# Nanobody substitutions against a lumazine-binding protein

The target is a lumazine-binding protein from Erysipelotrichaceae, and the sequence used may represent one domain of it.

Target sequence: MKQFDAKIITELVDTYMQAVYNGDIETLQTIFYGDAAMYGYLNGYGVMATPQVFYDDINSKPTMKENGDDCQYVITHLQVEGNIASVCMQVEGFYGEATVIDMFHLMKIEGVWKITCKTFSQR

The binder is a nanobody (VHH) of 123 residues.

Starting sequence: QVKLEESGGGSVQAGGSLRLSCAASGHTPSNKLMGWFRQVPGKEREGVARINVSLEATWYADSVRDRFTISQDNAKNTVYLQMNSLKLEDTAIYYCTLKQFFAFLSAEPIRVWGQGTQVTVSS

Co-folded model of the target and the binder:
């Protein structure tokens, strides 16, 4: 089961990136815990938010898909410990030019993995 | 070409239950979102419930949370919507939908809609 959990979490991260790239809120709603914490820094400014605030931000501007942005990512850390996990990733070309570091904390809730916390830095 | 086969609609008294079924035929990747929207005449379609099939992750609209349950049988490429404690306001045409993703971030998702299934709740 541990090997399957790491595979599922890797697929969840890919799903997150595909959904963000396409502005796909429907898909993001399936992978975020509804009350998840989304705290981080955008160009030096602290942000303390919820998934709904993140969805609203995505909807406020053209998607990366519409812009044709060349966005790529790499998972730099993945750790699974029973019903909890962490993932760190680096995103390049976010909305064409930004670098984002994402640190996810995940919980397996009723057999389903959800992102419960995202801590991030965008430069 | 993916097709959706819907069944299970009909009429029921308030407080009753119905179970909708939606089977996908044709080649579908495991990386897909399946679920239901519903539409009341004169209103826009609204999301009811979704499942990310490979992640086994679910989402529910607030209006149906705790009354409706979405589930899947991966061997049959089928999802089910168990609708309990039905209310008059649940009367609508329920549309099964499938959205599939391709492997790369730039790939355009493909969405397929079923023909719709009438659900009528009476007092």
């Amino acid at each position: 089961m541990k090997q399957f959990d790491a595979k599922i979490i890797t697929e969840l991260v890919d799903t997150y990136m595909q959904a963000v790239y396409n502005g796909d809120i429907e898909t993001l709603q399936t992978i975020f815990y509804g009350d998840a914490a989304m705290y981080g820094y955008l160009n030096g400014y602290g942000v303390m938010a919820t998934p709904q605030v993140f969805y609203d931000d995505i909807n406020s501007k053209p998607t990366m898909k519409e812009n044709g942005d060349d966005c790529q990512y790499v998972i730099t850390h993945l750790q699974v410990e029973g019903n909890i996990a962490s993932v760190c990733m680096q995103v390049e070309g976010f909305y064409g030019e930004a670098t984002v570091i994402d640190m996810f904390h995940l919980m397996k809730i009723e057999g389903v993995w959800k992102i419960t916390c995202k801590t991030f830095s965008q430069r | 070409q993916v097709k959706l086969e819907e069944s299970g609609g009909g009429s029921v008294q308030a407080g009753g239950s119905l179970r909708l079924s939606c089977a996908a035929s044709g080649h579908t990747p495991s990386n897909k979102l399946m679920g239901w929207f519903r539409q009341v005449p004169g209103k826009e379609r609204e999301g009811v419930a979704r499942i990310n099939v490979s992640l086994e992750a679910t989402w529910y609209a607030d209006s149906v949370r705790d009354r409706f349950t979405i589930s899947q049988d991966n061997a049959k490429n089928t999802v089910y919507l168990q609708m309990n404690s039905l209310k008059l306001e649940d009367t609508a045409i329920y549309y099964c939908t499938l959205k599939q993703f391709f492997a790369f971030l730039s790939a355009e998702p493909i969405r397929v809609w079923g023909q719709g299934t009438q659900v009528t709740v009476s007092s």

The site on the target is mostly helical. Helices supply I8, E11, L12, T15, M17, Q18, Y21, N22, E26, T27, Q29, T30, I31 and K65, strands supply Y73, V112 and K114, and loops supply D24 and C71. Numbering runs sequentially along each chain and follows no antibody scheme.

All structures and binding effects here are computational predictions, with no experimental measurement behind them. Each candidate carries one substitution and is compared with the incumbent, the best design so far.

## E108Q

The E108Q form of the binder is predicted to grip the target about as tightly as the starting design. This CDR3 residue only grazes the target's K65, whether as glutamate or glutamine, so its charge appears to matter little here. Elsewhere, the binder's F37 and L105 gain contacts with the target's E26 and Y73 respectively, without a net benefit. The starting design remains the incumbent.

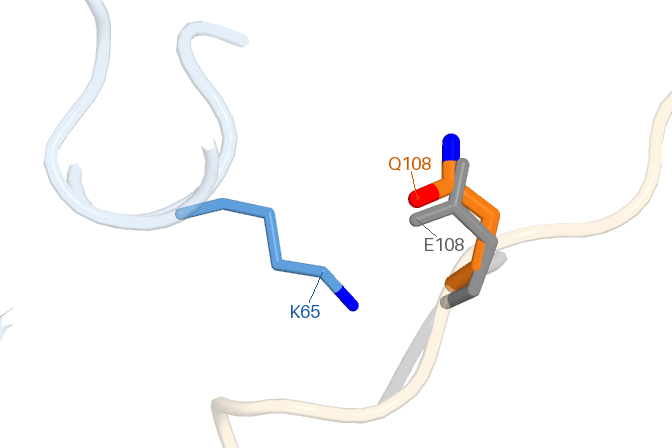
E108Q beside the target's K65, with the old side chain in gray, the new one in orange and target residues in blue. Here and below, any dashes link polar atoms that lie close in one sampled model; only those that persist from model to model count as bonds in the text.

## E56F

The computed effect of E56F on binding, judged against the incumbent, is roughly neutral. In CDR2, glutamate and phenylalanine both make only glancing contact with the target's V112. An aromatic ring could suit a valine neighbor, but it probably buries too little surface here to help. E56 stays.

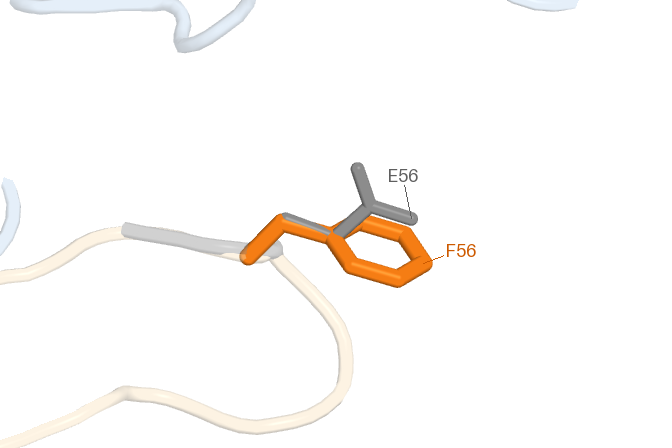
Close-up of E56F, with no target residue near enough to draw.

## P109I

The predicted affinity conferred by P109I exceeds that of the incumbent. Proline at this CDR3 position has no consistent contact with the target, whereas isoleucine rests against the target's N22. The binder's L105 also reaches the target's C71. The branched side chain plausibly adds buried surface, and removing the proline ring may let the loop settle differently. P109I is carried forward.

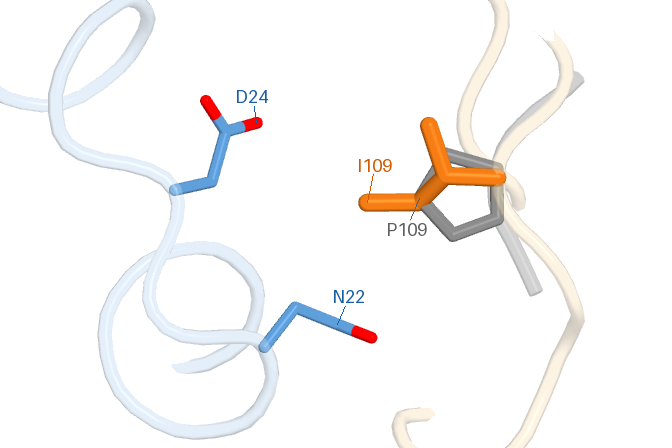
P109I with the target's N22 and D24.

## L33R

Against the incumbent, L33R is predicted to leave the nanobody a far poorer binder. The CDR1 leucine lies against the target's E26, but with arginine the complex has no reliable modelled arrangement. A positive charge near a glutamate looks attractive, yet the binder's R50, K99 and R111 already pair with E26 in the starting design. Another long cation may crowd that cluster. L33 is retained.

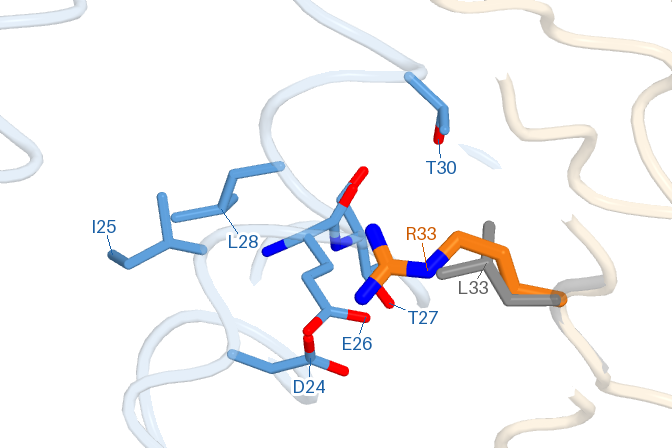
L33R overlaid on the incumbent's pose, with the target's D24, I25, E26, T27, L28 and T30.

## F104G

The F104G form is predicted to grip the target much more tightly than the incumbent. Both phenylalanine and glycine merely brush the target's Q18, so the ring has little direct contact to lose. Nearby in CDR3, the binder's S106 gains a backbone hydrogen bond to the target's K65. Less bulk and more backbone freedom may allow the loop to seat better. This candidate becomes the incumbent.

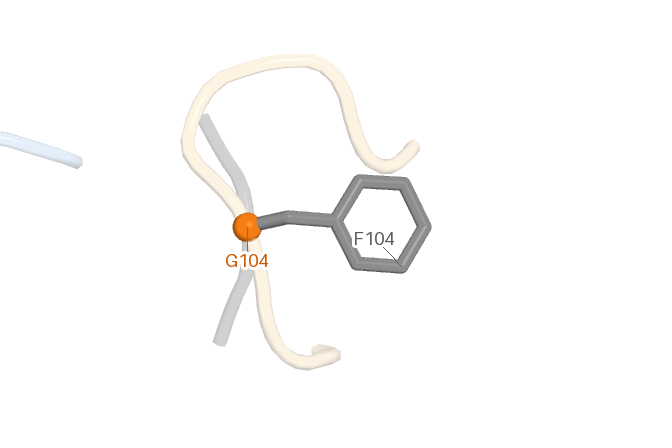
Close-up of F104G, where no target residue lies within drawing range.

## G104Y

The modelled effect of G104Y on binding is a reduction relative to the incumbent. Tyrosine, like glycine, only skims the target's Q18, so direct contacts do not explain the difference. With both aromatic residues behind glycine, the likely reading is that this position matters through the shape of CDR3. G104 is kept.

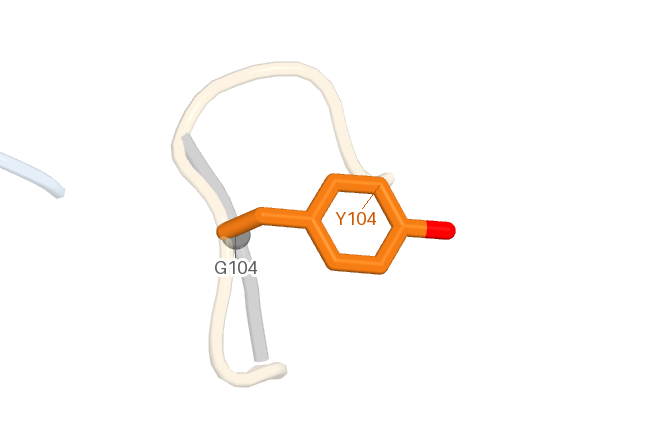
The G104Y substitution, shown without target residues because none is close enough.

## A107I

The affinity predicted for A107I trails that of the incumbent by a wide margin. Isoleucine keeps alanine's backbone hydrogen bond to the target's K65 and adds contacts with the target's Q18 and N22. However, the binder's S106 loses its own backbone bond to K65, and its K99 no longer packs against the target's D24. The larger side chain seems to gain local contact by displacing other parts of CDR3. A107 stays.

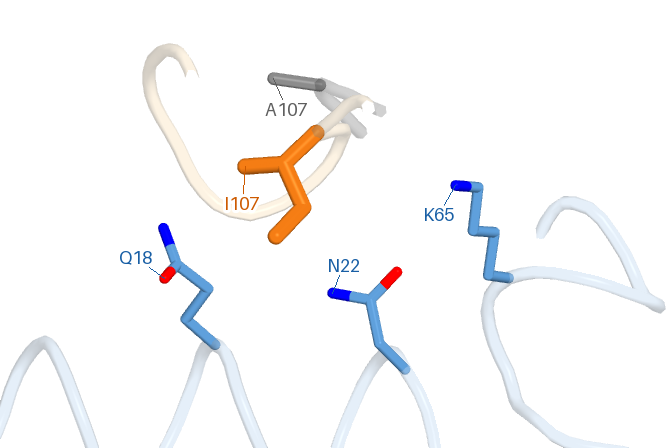
A107I among the target's Q18, N22 and K65.

## L33V

Against the incumbent, L33V is expected to make the nanobody a poorer binder. Leucine's packing against the target's E26 gives way to a faint contact between valine and the target's T27. Valine is still hydrophobic but is one carbon shorter, and probably cannot span the gap. Together with L33R, this suggests a need for an uncharged side chain with leucine's reach. The incumbent is unchanged.

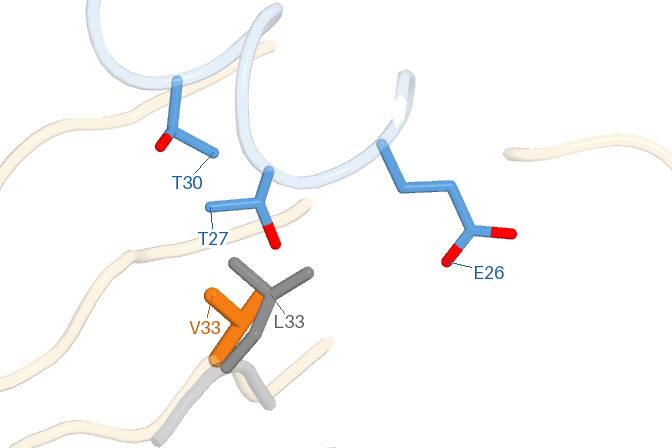
L33V with the target's E26, T27 and T30.

## F102H

The F102H form is computed to hold the target about as tightly as the incumbent does. Both residues make a backbone hydrogen bond to the target's Q18. A bond made through the main chain can survive a change of side chain, which probably explains why a smaller, more polar ring is tolerated at this CDR3 position. F102 remains.

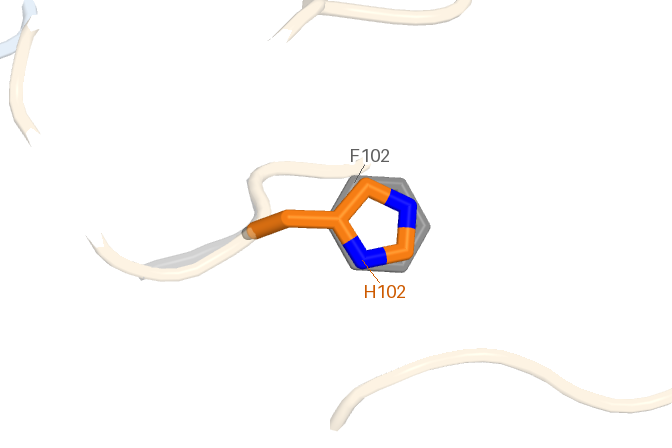
Close-up of F102H, with no target residue close enough to appear.

## A57Y

The predicted effect of A57Y, judged against the incumbent, is a large reduction in binding. Alanine in CDR2 sits against the target's T30, while the tyrosine candidate cannot be placed on the target with confidence. A space that accepts a methyl group may simply have no room for a phenol ring. The substitution is dropped.

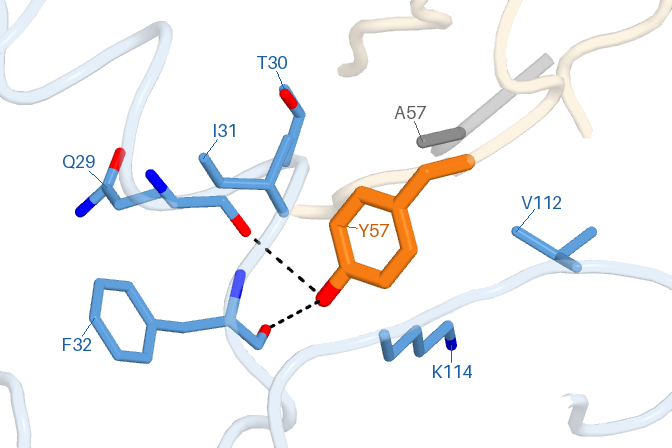
A57Y with the target's Q29, T30, I31, F32, V112 and K114.

## R111W

The computed affinity of R111W falls far below that of the incumbent. Arginine in CDR3 forms a salt bridge with the target's E26, and tryptophan can lie against that glutamate but cannot balance its charge. The binder's R50 also loses its salt bridge to E26, and the framework residue F37 loses its contact there. The substitution appears to unsettle the whole cluster around this acid. R111 is retained.

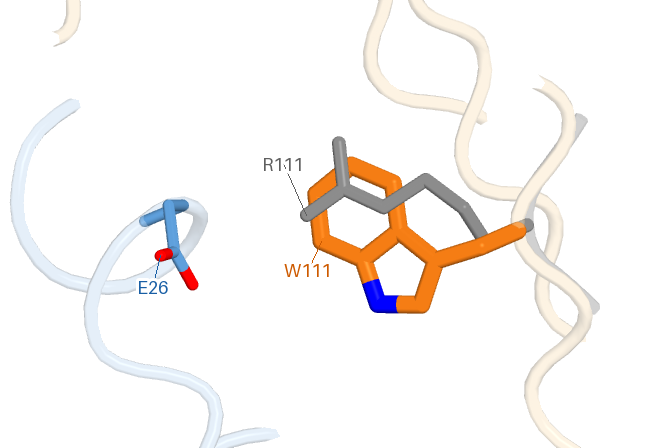
R111W next to the target's E26.

## S106N

Against the incumbent, S106N is predicted to leave binding essentially unchanged. Serine and asparagine both make a backbone hydrogen bond to the target's K65. As at binder position 102, the main chain seems to do the work, and exchanging one small polar side chain for another adds nothing evident. S106 stays.

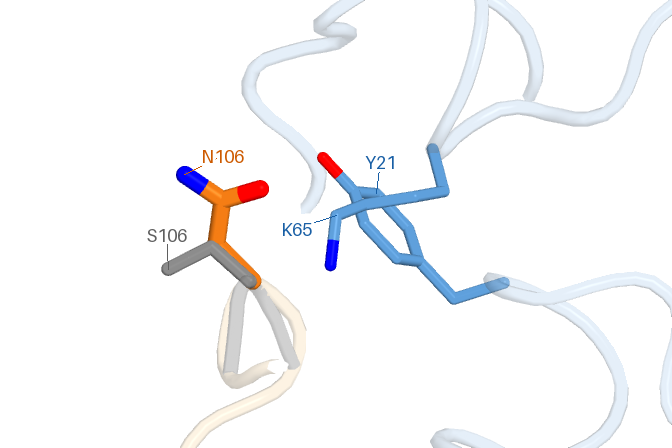
S106N alongside the target's Y21 and K65.

## L55K

The L55K form is predicted to grip the target far less tightly than the incumbent. The CDR2 leucine nestles against the target's E11, L12 and T15 on one helix, and with lysine no dependable binding pose emerges. Although E11 offers an opposite charge, this patch probably needs a nonpolar side chain, since burying an ammonium group beside L12 would cost it favorable contact with water. L55 is kept.

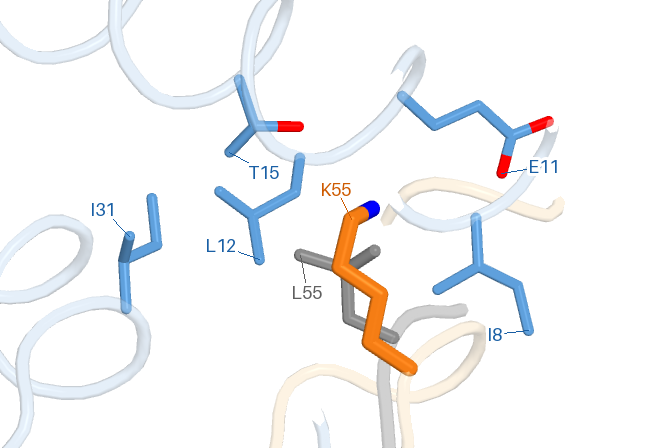
L55K with the target's I8, E11, L12, T15 and I31.

## R50S

The modelled effect of R50S on binding is a steep reduction from the incumbent. Arginine in CDR2 packs against the target's E26, forms a salt bridge with it and hydrogen-bonds to the target's Q29. Serine is short and uncharged, and only grazes the target's E26 and T30.

The rest of the interface shifts too. The binder's N31 gains contact with the target's E11 and a hydrogen bond to T15, and its L33 meets the target's T30. Meanwhile, the binder's L55 loses contact with T15, and its A107 loses the backbone bond to the target's K65. The new contacts apparently cannot compensate, and R50 stays.

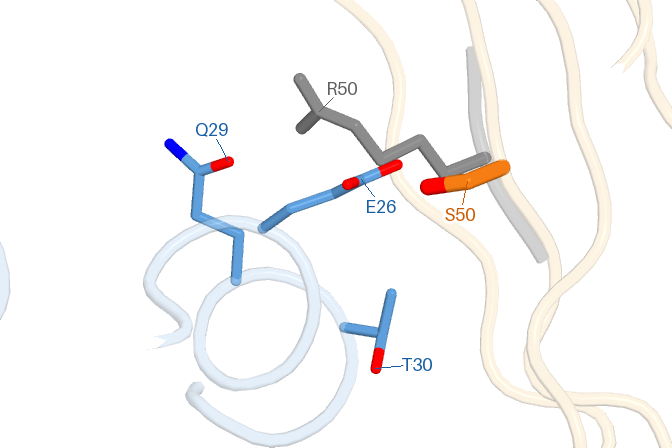
R50S with the target's E26, Q29 and T30.

## W59H

The predicted affinity conferred by W59H trails that of the incumbent. Histidine touches the same target residues as the CDR2 tryptophan, Q29 and T30, and the binder's R50 even gains contact with T30. The contacts alone do not explain the decline, though a smaller, more polar ring may cover this surface less well. W59 is retained.

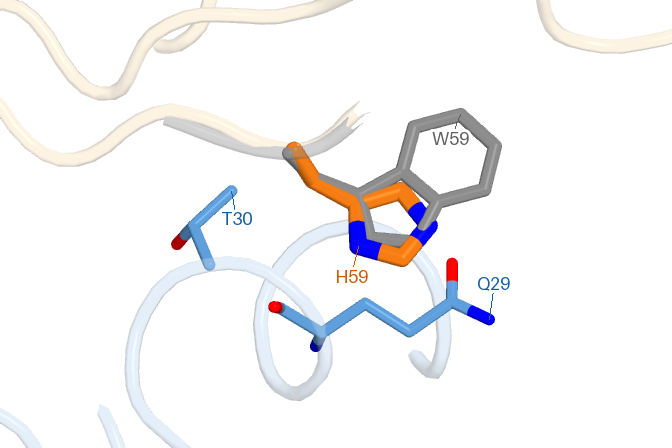
W59H beside the target's Q29 and T30.

## A57G

Against the incumbent, A57G is predicted to make the nanobody a better binder. Alanine's packing against the target's T30 is replaced by light contacts with T30, V112 and K114. The binder's L33 now reaches the target's T27 and T30, and its R50 also meets T30, although its W59 loses that contact. Removing the methyl group may let neighboring residues settle closer to the helix, consistent with the poor result for tyrosine here. A57G is carried forward.

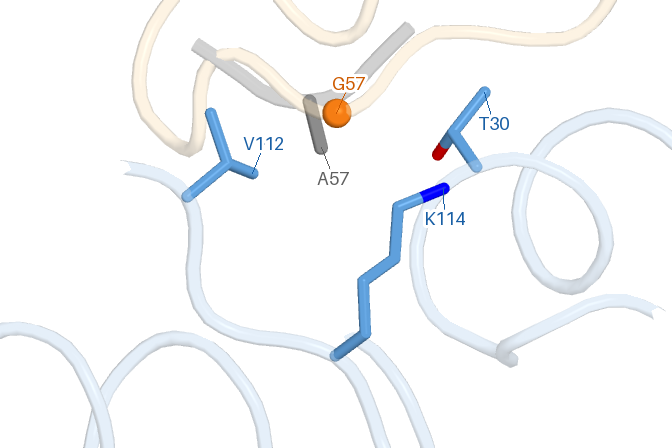
A57G with the target's T30, V112 and K114.

## F101L

The F101L form is predicted to grip the target about as tightly as the incumbent. The CDR3 phenylalanine rests on the target's T27, while leucine lightly brushes Q18, D24 and T27. The binder's N52 gains contact with the target's T30, and its E108 loses a salt bridge to the target's K65. These changes may roughly cancel, and F101 stays.

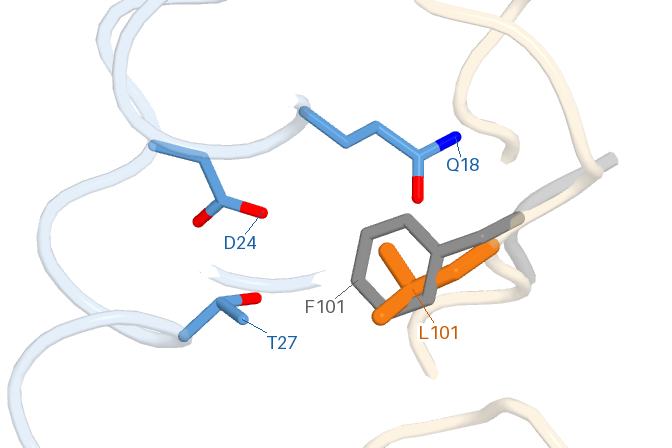
F101L near the target's Q18, D24 and T27.

## The final design

The best design combines P109I, F104G and A57G. It is predicted to bind far better than the starting nanobody, and its interface is modelled with confidence.

Final sequence: QVKLEESGGGSVQAGGSLRLSCAASGHTPSNKLMGWFRQVPGKEREGVARINVSLEGTWYADSVRDRFTISQDNAKNTVYLQMNSLKLEDTAIYYCTLKQFFAGLSAEIIRVWGQGTQVTVSS

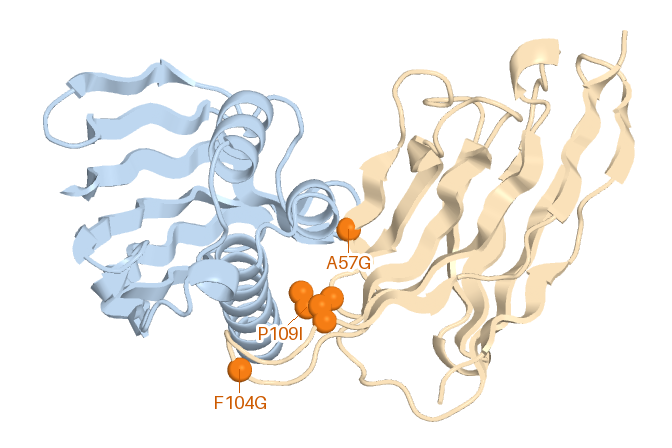
The final complex, with the target in pale blue, the binder in pale orange and the side chains that differ from the start as orange spheres.

## What the target wants from a binder

Around the target's acidic D24 and E26, the predictions favor keeping the existing positive side chains. In the final model, the binder's K99 forms salt bridges with both and R111 with E26, while R50 packs against E26 and hydrogen-bonds to the target's Q29.

They also favor well-fitted hydrophobic residues on the binder: L33 against the target's E26, T27 and T30, L55 against E11, L12 and T15, W59 against Q29, and I109 against N22. The binder's L105 spans the target's M17, Q18, Y21, C71 and Y73, though no substitution tests it.

Glycine is favored at binder positions 57 and 104, and alanine over isoleucine at 107, probably so that the loops can seat closely and make backbone hydrogen bonds to the target's Q18, K65 and K114. Positions 56, 101, 102, 106 and 108 each tolerate the one alternative tried.

The predictions argue against bulk at 57, 104 or 107, a positive charge at 33 or 55, smaller side chains at 33 or 59, and the loss of arginine at 50 or 111.